Designing a minibinder against phosphopantetheine adenylyltransferase

This site on a Lachnospiraceae phosphopantetheine adenylyltransferase posed a mixed chemical problem: oily side chains and an exposed strand edge lay among charged residues. A partner had to cover the nonpolar surface while satisfying the polar groups around it.

Target sequence: MSRAIYPGIFDPVTYAHLDIIRRACAMTDELIIGVLCEPEISPLFTCEERLHMMREAVKDFDRVAVLSYQKLTIDLARELGVDFIIRDLKIGIHFEAEMKHAQTNSKMDPEIETVFLANSLELGFLASGNVKNIASYGTDVSCFVPGFVNERLKAKYQIPVYP

Starting binder, 91 residues: DDDDDDEKLKKRLKKIANLLRRAVKYAKENNDPEIVIVWPGKALKKLSDEEKRKIVEYFLAIAQKYGDPNVPVKVIVSFLELPLKLKKKKK

Here is the predicted structure of the unmutated complex.
């Protein structure tokens, strides 16, 4: 039985995150989604809001649990007895730094492997920051996030919703 | 002790191999050719080129047994500690 953790801020959850979650669920027996409660950069949504949105977004996934945490991801992973830490594959100038971070975690607990998963090509561009930026101008983002998340974004930016 | 390191490596390879087996089965069953897995294998830096080739052959055997050649899965194992010698000689 293999268990994985998928950590992140999820501010908010997007279809790119759900794509990774679907792939991770197919590759492991149990998936824990870890919502980092108080990240270094203040999120748009509170920890409780992000936790709620994630739970709603994955309610139909089998063997998925969602929790919030405020500690090093490797410490949480050790407490939960996971085999894998799942990371989004981020293509950019900081890829070597991501690899070094994963290898540092491997030294701290060699029983826990870090694995990077890529999105499908149609979702590879999608990041929560881009979604928030677009939504802040009043643009409907339901093509990038579940409909209820789109409504939460509109409410956060105080944008009227009309039929 | 090298024997302890070899046993730890086998455990790590088994975990990745099991994950890969499930990934190639999922890709085949869903006709999903876009699965990419990157495994940072820095602890593999002490391996010879022959040992690394055996690991690649192991993963390829899994993909051959459980996958569909028309629905590939890309697995990138980072041996970043290897000096790469570029051989650009023929046209």
């Amino acid at each position: 039985m293999s268990r994985a953790i998928y950590p992140g801020i999820f501010d908010p959850v997007t279809y790119a995150h759900l794509d990774i979650i679907r792939r991770a669920c197919a590759m492991t027996d149990e998936l824990i989604i870890g919502v980092l409660c108080e990240p270094e950069i203040s999120p748009l949504f509170t920890c409780e809001e992000r936790l709620h949105m994630m739970r709603e977004a994955v309610k139909d996934f089998d063997r998925v649990a969602v929790l919030s945490y405020q500690k090093l991801t490797i410490d949480l992973a050790r407490e939960l007895g996971v085999d894998f830490i799942i990371r989004d594959l981020k293509i950019g100038i900081h890829f070597e730094a991501e690899m070094k971070h994963a290898q540092t975690n491997s030294k701290m607990d060699p029983e826990i492997e870090t694995v990077f998963l890529a999105n499908s090509l149609e979702l590879g561009f999608l990041a929560s920051g881009n979604v928030k930026n677009i939504a802040s101008y009043g643009t409907d983002v339901s093509c990038f996030v579940p409909g209820f998340v789109n409504e939460r974004l509109k409410a956060k930016y105080q944008i009227p919703v009309y039929p | 002790d090298d024997d302890d390191d070899d046993e730890k490596l086998k455990k790590r390879l088994k975990k990745i191999a099991n994950l890969l087996r499930r990934a190639v089965k999922y890709a085949k069953e869903n006709n999903d050719p876009e699965i990419v897995i990157v495994w940072p294998g820095k602890a593999l830096k002490k391996l010879s080129d022959e040992e690394k080739r055996k690991i690649v052959e192991y993963f390829l055997a899994i993909a051959q047994k459980y996958g569909d050649p028309n629905v590939p899965v890309k697995v990138i194992v980072s041996f970043l500690e290897l000096p790469l010698k570029l051989k650009k000689k023929k046209k």

All structures here were computed, and every verdict on binding is a prediction from a modeled interface score, not a measurement. Each step made substitutions in the binder and was compared with the best design so far.

Step 1. L19A/R22Y scored far below the starting design. On the binder's first helix, Leu19 had rested against target Met27 and Phe84, while Arg22 formed a salt bridge with target Asp29 and hydrogen bonds to nearby backbone. The variant could not be placed reliably. Alanine offers less nonpolar surface and tyrosine no charge, so either could have been responsible.

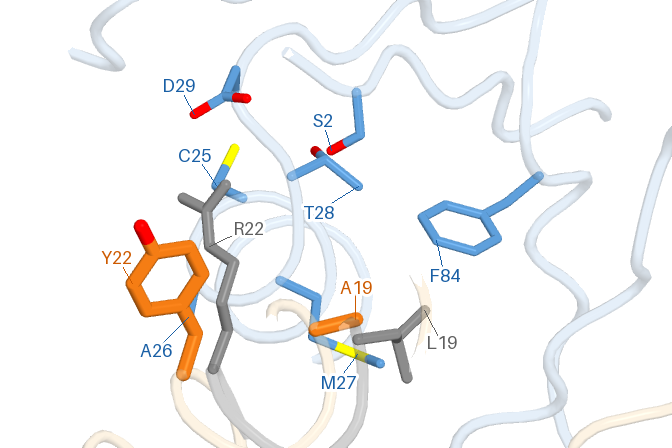
R22Y and L19A near target Met27, Asp29 and Phe84, with old side chains gray, new ones orange and target residues blue. Here and below, any dashes link polar atoms that lie close in one sampled model; the discussion ignores those that don't recur across predictions.

Step 2. R12H/K15N was less likely to bind, by the model. On the same helix, Arg12 and Lys15 had formed salt bridges with target Glu113 and Asp83, respectively. His12 and Asn15 reached the same partners through hydrogen bonds, suggesting that this acidic patch preferred positive charge. Binder Ile37 and Leu80 also lost contact with target Met27 and Met99.

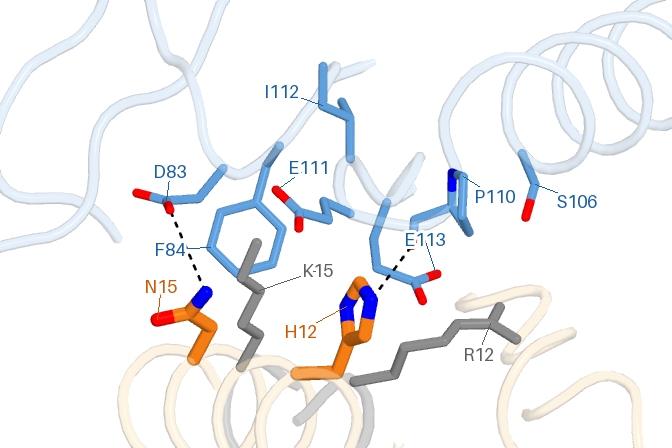
R12H and K15N beside target Asp83, Phe84 and Glu113.

Step 3. R12Y/I16V/A23D/W39F was predicted to be severely damaging, and no dependable complex emerged. The binder gave up Arg12's salt bridge and Trp39's hydrogen bond, both to target Glu113, and shortened the marginally engaged Ile16. Ala23 had sat against target Met27, probably a poor neighbor for aspartate.

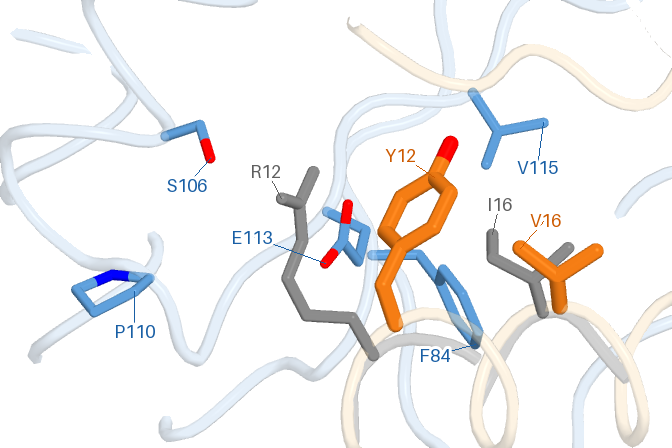
R12Y and I16V, laid onto the earlier pose, near target Phe84, Glu113 and Val115.

Step 4. L19H/R22I/A23P/K42Y was far inferior by the score, with its binding mode unresolved. The first-helix substitutions all replaced residues touching target Met27, while Lys42, in the second helix, had leaned on target Gln103. Proline may have distorted the first helix, although histidine's polarity and the lost arginine charge were also plausible causes.

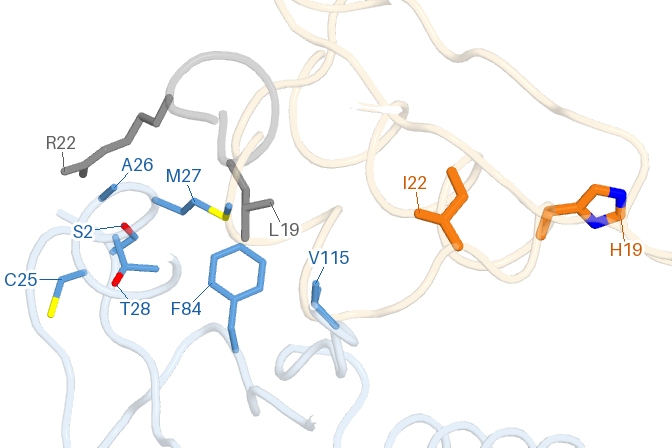
R22I and L19H, laid onto the earlier pose, near target Met27, Thr28 and Phe84.

Step 5. V38K/P40K scored far below the starting design. Binder Val38 had paired its backbone with target Phe116 and touched Leu89; Pro40, in the following loop, had covered target Met99, Ala102 and Phe116. The model found no convincing arrangement for the lysines, perhaps because burying charge on a nonpolar surface is costly.

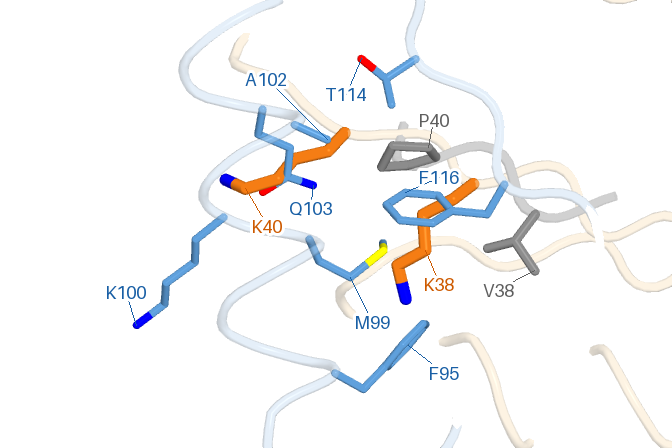
V38K and P40K, laid onto the earlier pose, near target Met99, Ala102 and Phe116.

Step 6. R12H/L19V/E34Q/S78Q was inferior by the score. His12 again traded a salt bridge for hydrogen bonds, and the shorter Val19 retained target Phe84 but lost Met27. As the binder shifted, Gln34 bonded to target Arg23, where Glu34 had contacted Ser120 and Leu121, and Gln78 pressed more closely on target Met99. These gains apparently did not offset the losses, which included binder Val36's backbone pairing with target Ala118.

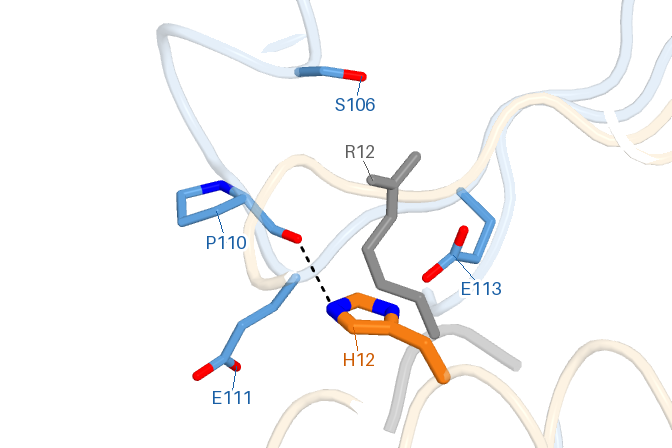
R12H beside target Pro110, Glu111 and Glu113.

Step 7. I16V/L19K was much less likely to bind, by the model, and had no trustworthy placement. Binder Ile16 had only grazed target Phe84, Glu113 and Val115, and valine was a modest trim. The likelier cause was lysine's charge where Leu19 had met target Met27 and Phe84, though neither substitution was tried alone.

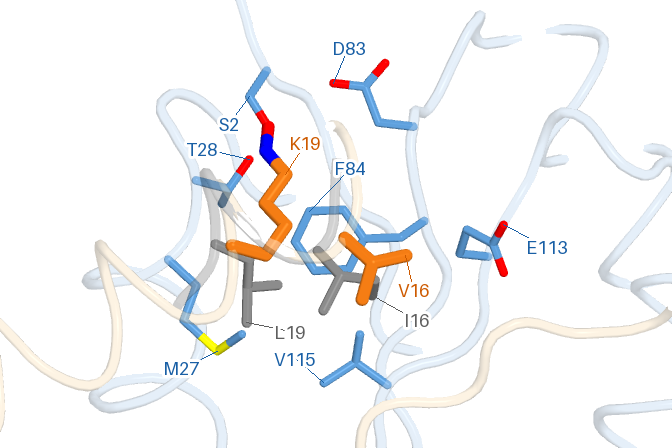
L19K and I16V near target Met27, Phe84 and Val115.

Step 8. R12D/R22V/I37T/K42S was predicted to be highly damaging, leaving the complex uncertain. Asp12 would have faced the like charge of target Glu113, and Val22 could not form a salt bridge with Asp29. Threonine added polarity where the binder strand's Ile37 had touched target Met27 and Leu117, while serine shortened the side chain that had reached Gln103.

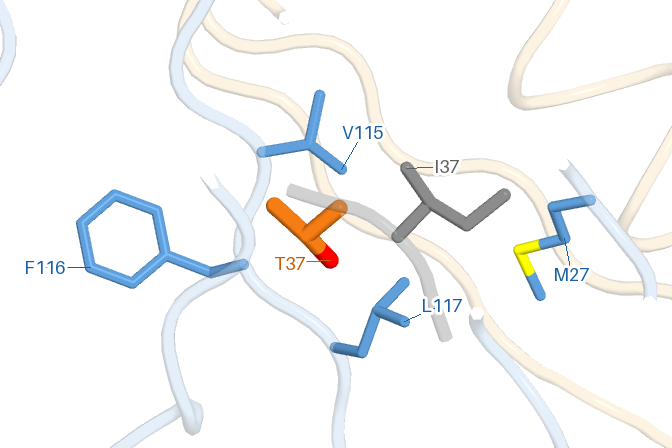
I37T, laid onto the earlier pose, near target Met27, Phe116 and Leu117.

Step 9. P40V/S78V was predicted to be advantageous and became the best design so far. Neither valine gripped the target: Val40 only brushed Glu113, and Val78, in the second strand, lost serine's faint contact with Met99. Instead, the binder moved. Its Ile16 settled on target Phe84, Leu19 reached Val115, and Trp39 occupied the surface Pro40 had covered. Replacing proline may have freed the backbone to rearrange, but the substitutions were not separated.

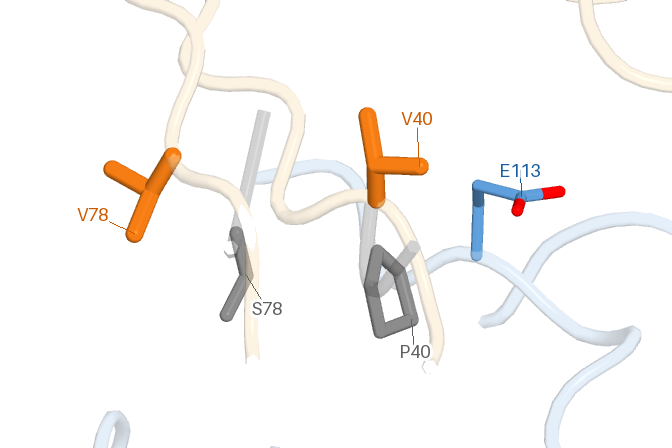
P40V and S78V, with the old binder laid onto the new pose, and target Glu113.

Step 10. I16T/L19E/L80E/K87E scored far below the step 9 design, and the model could not settle on a complex. Binder Ile16 and Leu19 had shared target Phe84, with Leu19 also covering Met27 and Val115. A hydroxyl and a carboxylate probably suited that oily patch poorly. The loop residues Leu80 and Lys87 had made little or no contact.

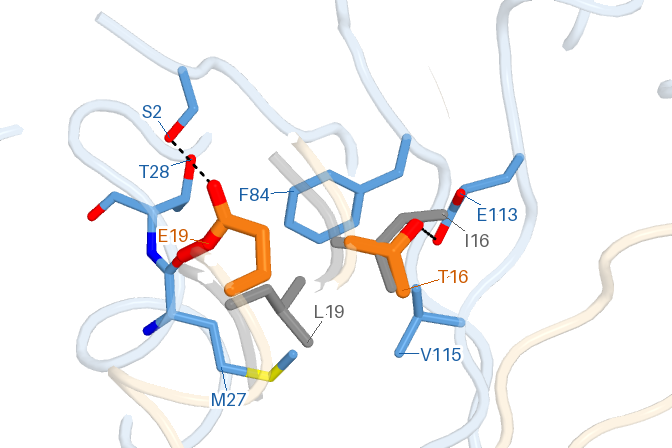
L19E and I16T near target Met27, Phe84 and Val115.

Step 11. R22I/I35V/W39K/K42L was far inferior by the score and yielded no credible binding mode. Binder Trp39 had spread across target Phe95, Met99, Ala102 and Phe116, coverage that a thin, charged lysine was unlikely to replace. Arg22's salt bridge was also removed, and the side chains touching target Leu89 (binder Ile35) and Pro110 (binder Lys42) were altered.

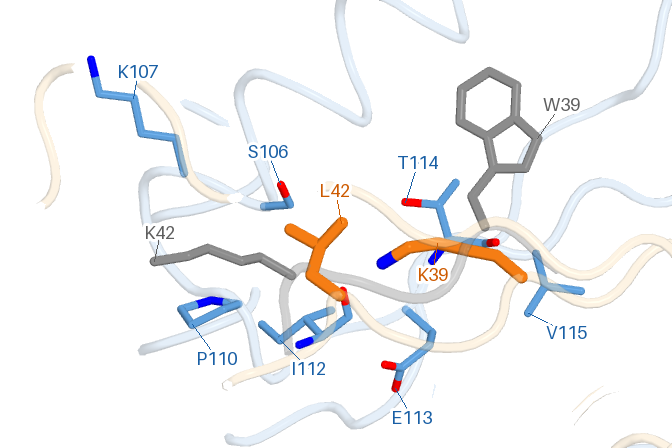
W39K and K42L, laid onto the earlier pose, near target Pro110, Glu113 and Thr114.

Step 12. A43G/K45P was predicted to be tolerated, scoring about level with the step 9 design, which was retained. Neither second-helix position held a steady target contact before or after. The binder shifted, giving up the Ile16 contact with target Phe84 and the Leu19 contact with Val115 while regaining some starting contacts. Those particular contacts therefore seemed insufficient to explain the gain in step 9.

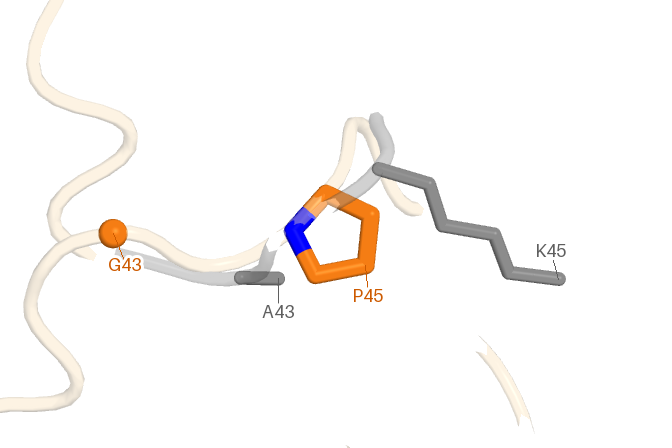
A43G and K45P, with the old binder laid onto the new pose and no target residue close enough to draw.

Step 13. R12Q/K15R/A23S/E34D was much less likely to bind, by the model, and its position was undetermined. Glutamine removed binder Arg12's charge pairing with target Glu113, and serine put a hydroxyl where Ala23 had met Met27. Arg15 and Asp34 preserved their charges but changed reach, possibly upsetting the salt bridges to target Asp83 and Arg23.

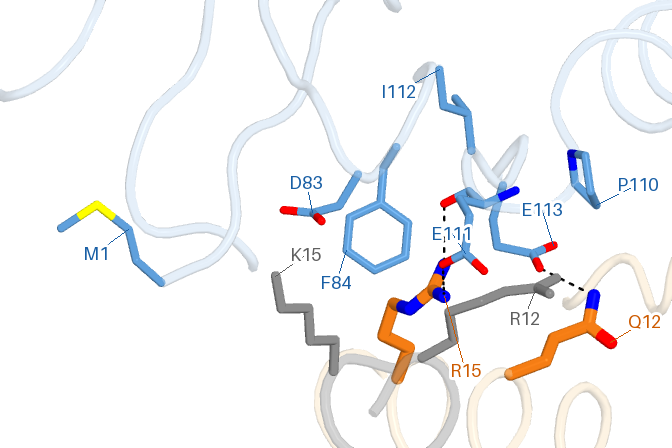
K15R and R12Q near target Asp83, Glu111 and Glu113.

Step 14. K14R/N18R/L19F/L80N scored above the step 9 design and was carried forward. Phe19 kept leucine's contacts with target Met27, Phe84 and Val115 and extended to Thr28, Ile86 and Leu117. Asn80 hydrogen-bonded to target Ser106, which Leu80 had only skimmed. Arg14 stayed clear of the target, Arg18 scarcely reached its Met1, and binder Arg22 lost its hydrogen bonds to target backbone. Fuller nonpolar packing by the ring was a plausible explanation, though it was not tested alone.

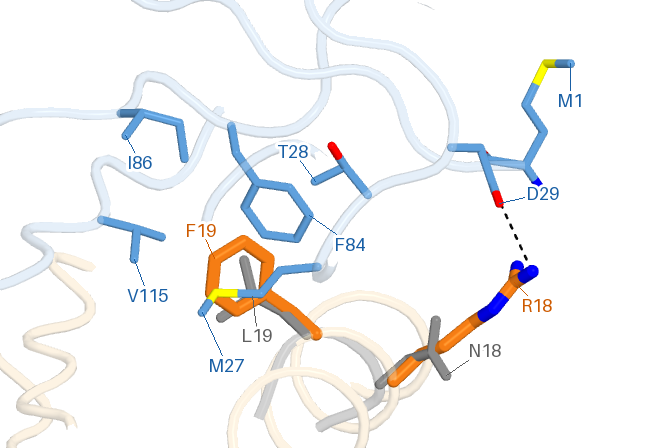
L19F and N18R near target Met1, Met27, Phe84 and Ile86.

Step 15. V40I/G41S/L44P/K45I was predicted to be severely damaging relative to the step 14 design. Ile40, like valine, only grazed target Glu113, Ser41 kept a hydrogen bond to it, and Pro44 lost leucine's slight touch. Binder Lys45 had by now acquired a salt bridge to target Asp109 and a hydrogen bond to the Ser106 backbone; isoleucine made neither. That loss may have mattered, as may replacing flexible glycine and putting proline in a helix.

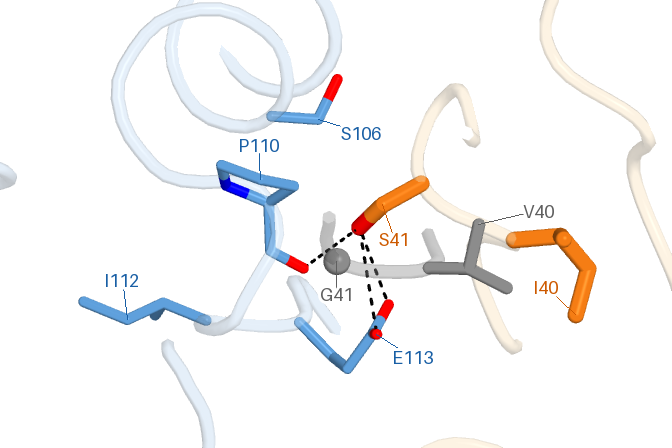
V40I and G41S near target Ser106, Pro110 and Glu113.

The overall best was the step 14 design, carrying K14R/N18R/L19F/P40V/S78V/L80N. It scored far above the start, and its interface was predicted with confidence.

Final sequence: DDDDDDEKLKKRLRKIARFLRRAVKYAKENNDPEIVIVWVGKALKKLSDEEKRKIVEYFLAIAQKYGDPNVPVKVIVVFNELPLKLKKKKK

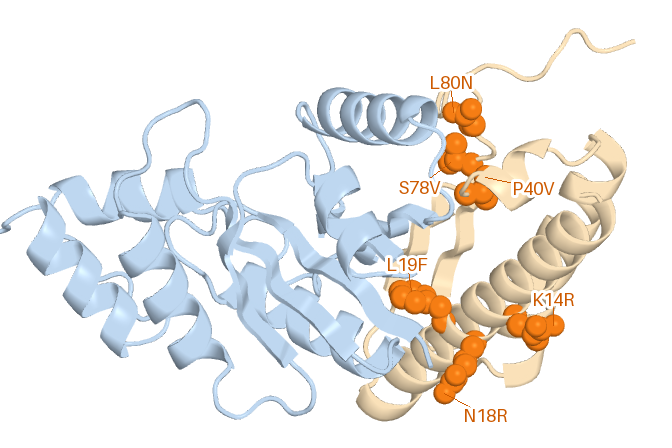
The final complex, with the target pale blue, the binder pale orange and side chains that differ from the start as orange spheres.

The predictions favored a nonpolar core with a complementary charged rim, although grouped substitutions left individual contributions uncertain. At the core, they favored a large hydrophobic side chain, Phe19, against target Met27, Phe84, Ile86, Val115 and Leu117, flanked by Ile16 and a small Ala23. Along the binder strand, Ile35, Ile37 and Trp39 paired their backbones with target Ala118, Phe116 and Thr114, while the isoleucines covered Leu89 and the tryptophan covered Met99 and Ala102.

At the rim, the favored design placed binder Arg12 and Lys15 by target Asp83 and Glu113, Arg22 by Asp29, Lys45 by Asp109, and Glu34 by Arg23, with Asn80 bonded to Ser106. The predictions argued against shrinking position 19, adding charge or polarity to the nonpolar contacts, and removing the positive charges that faced the target's acids.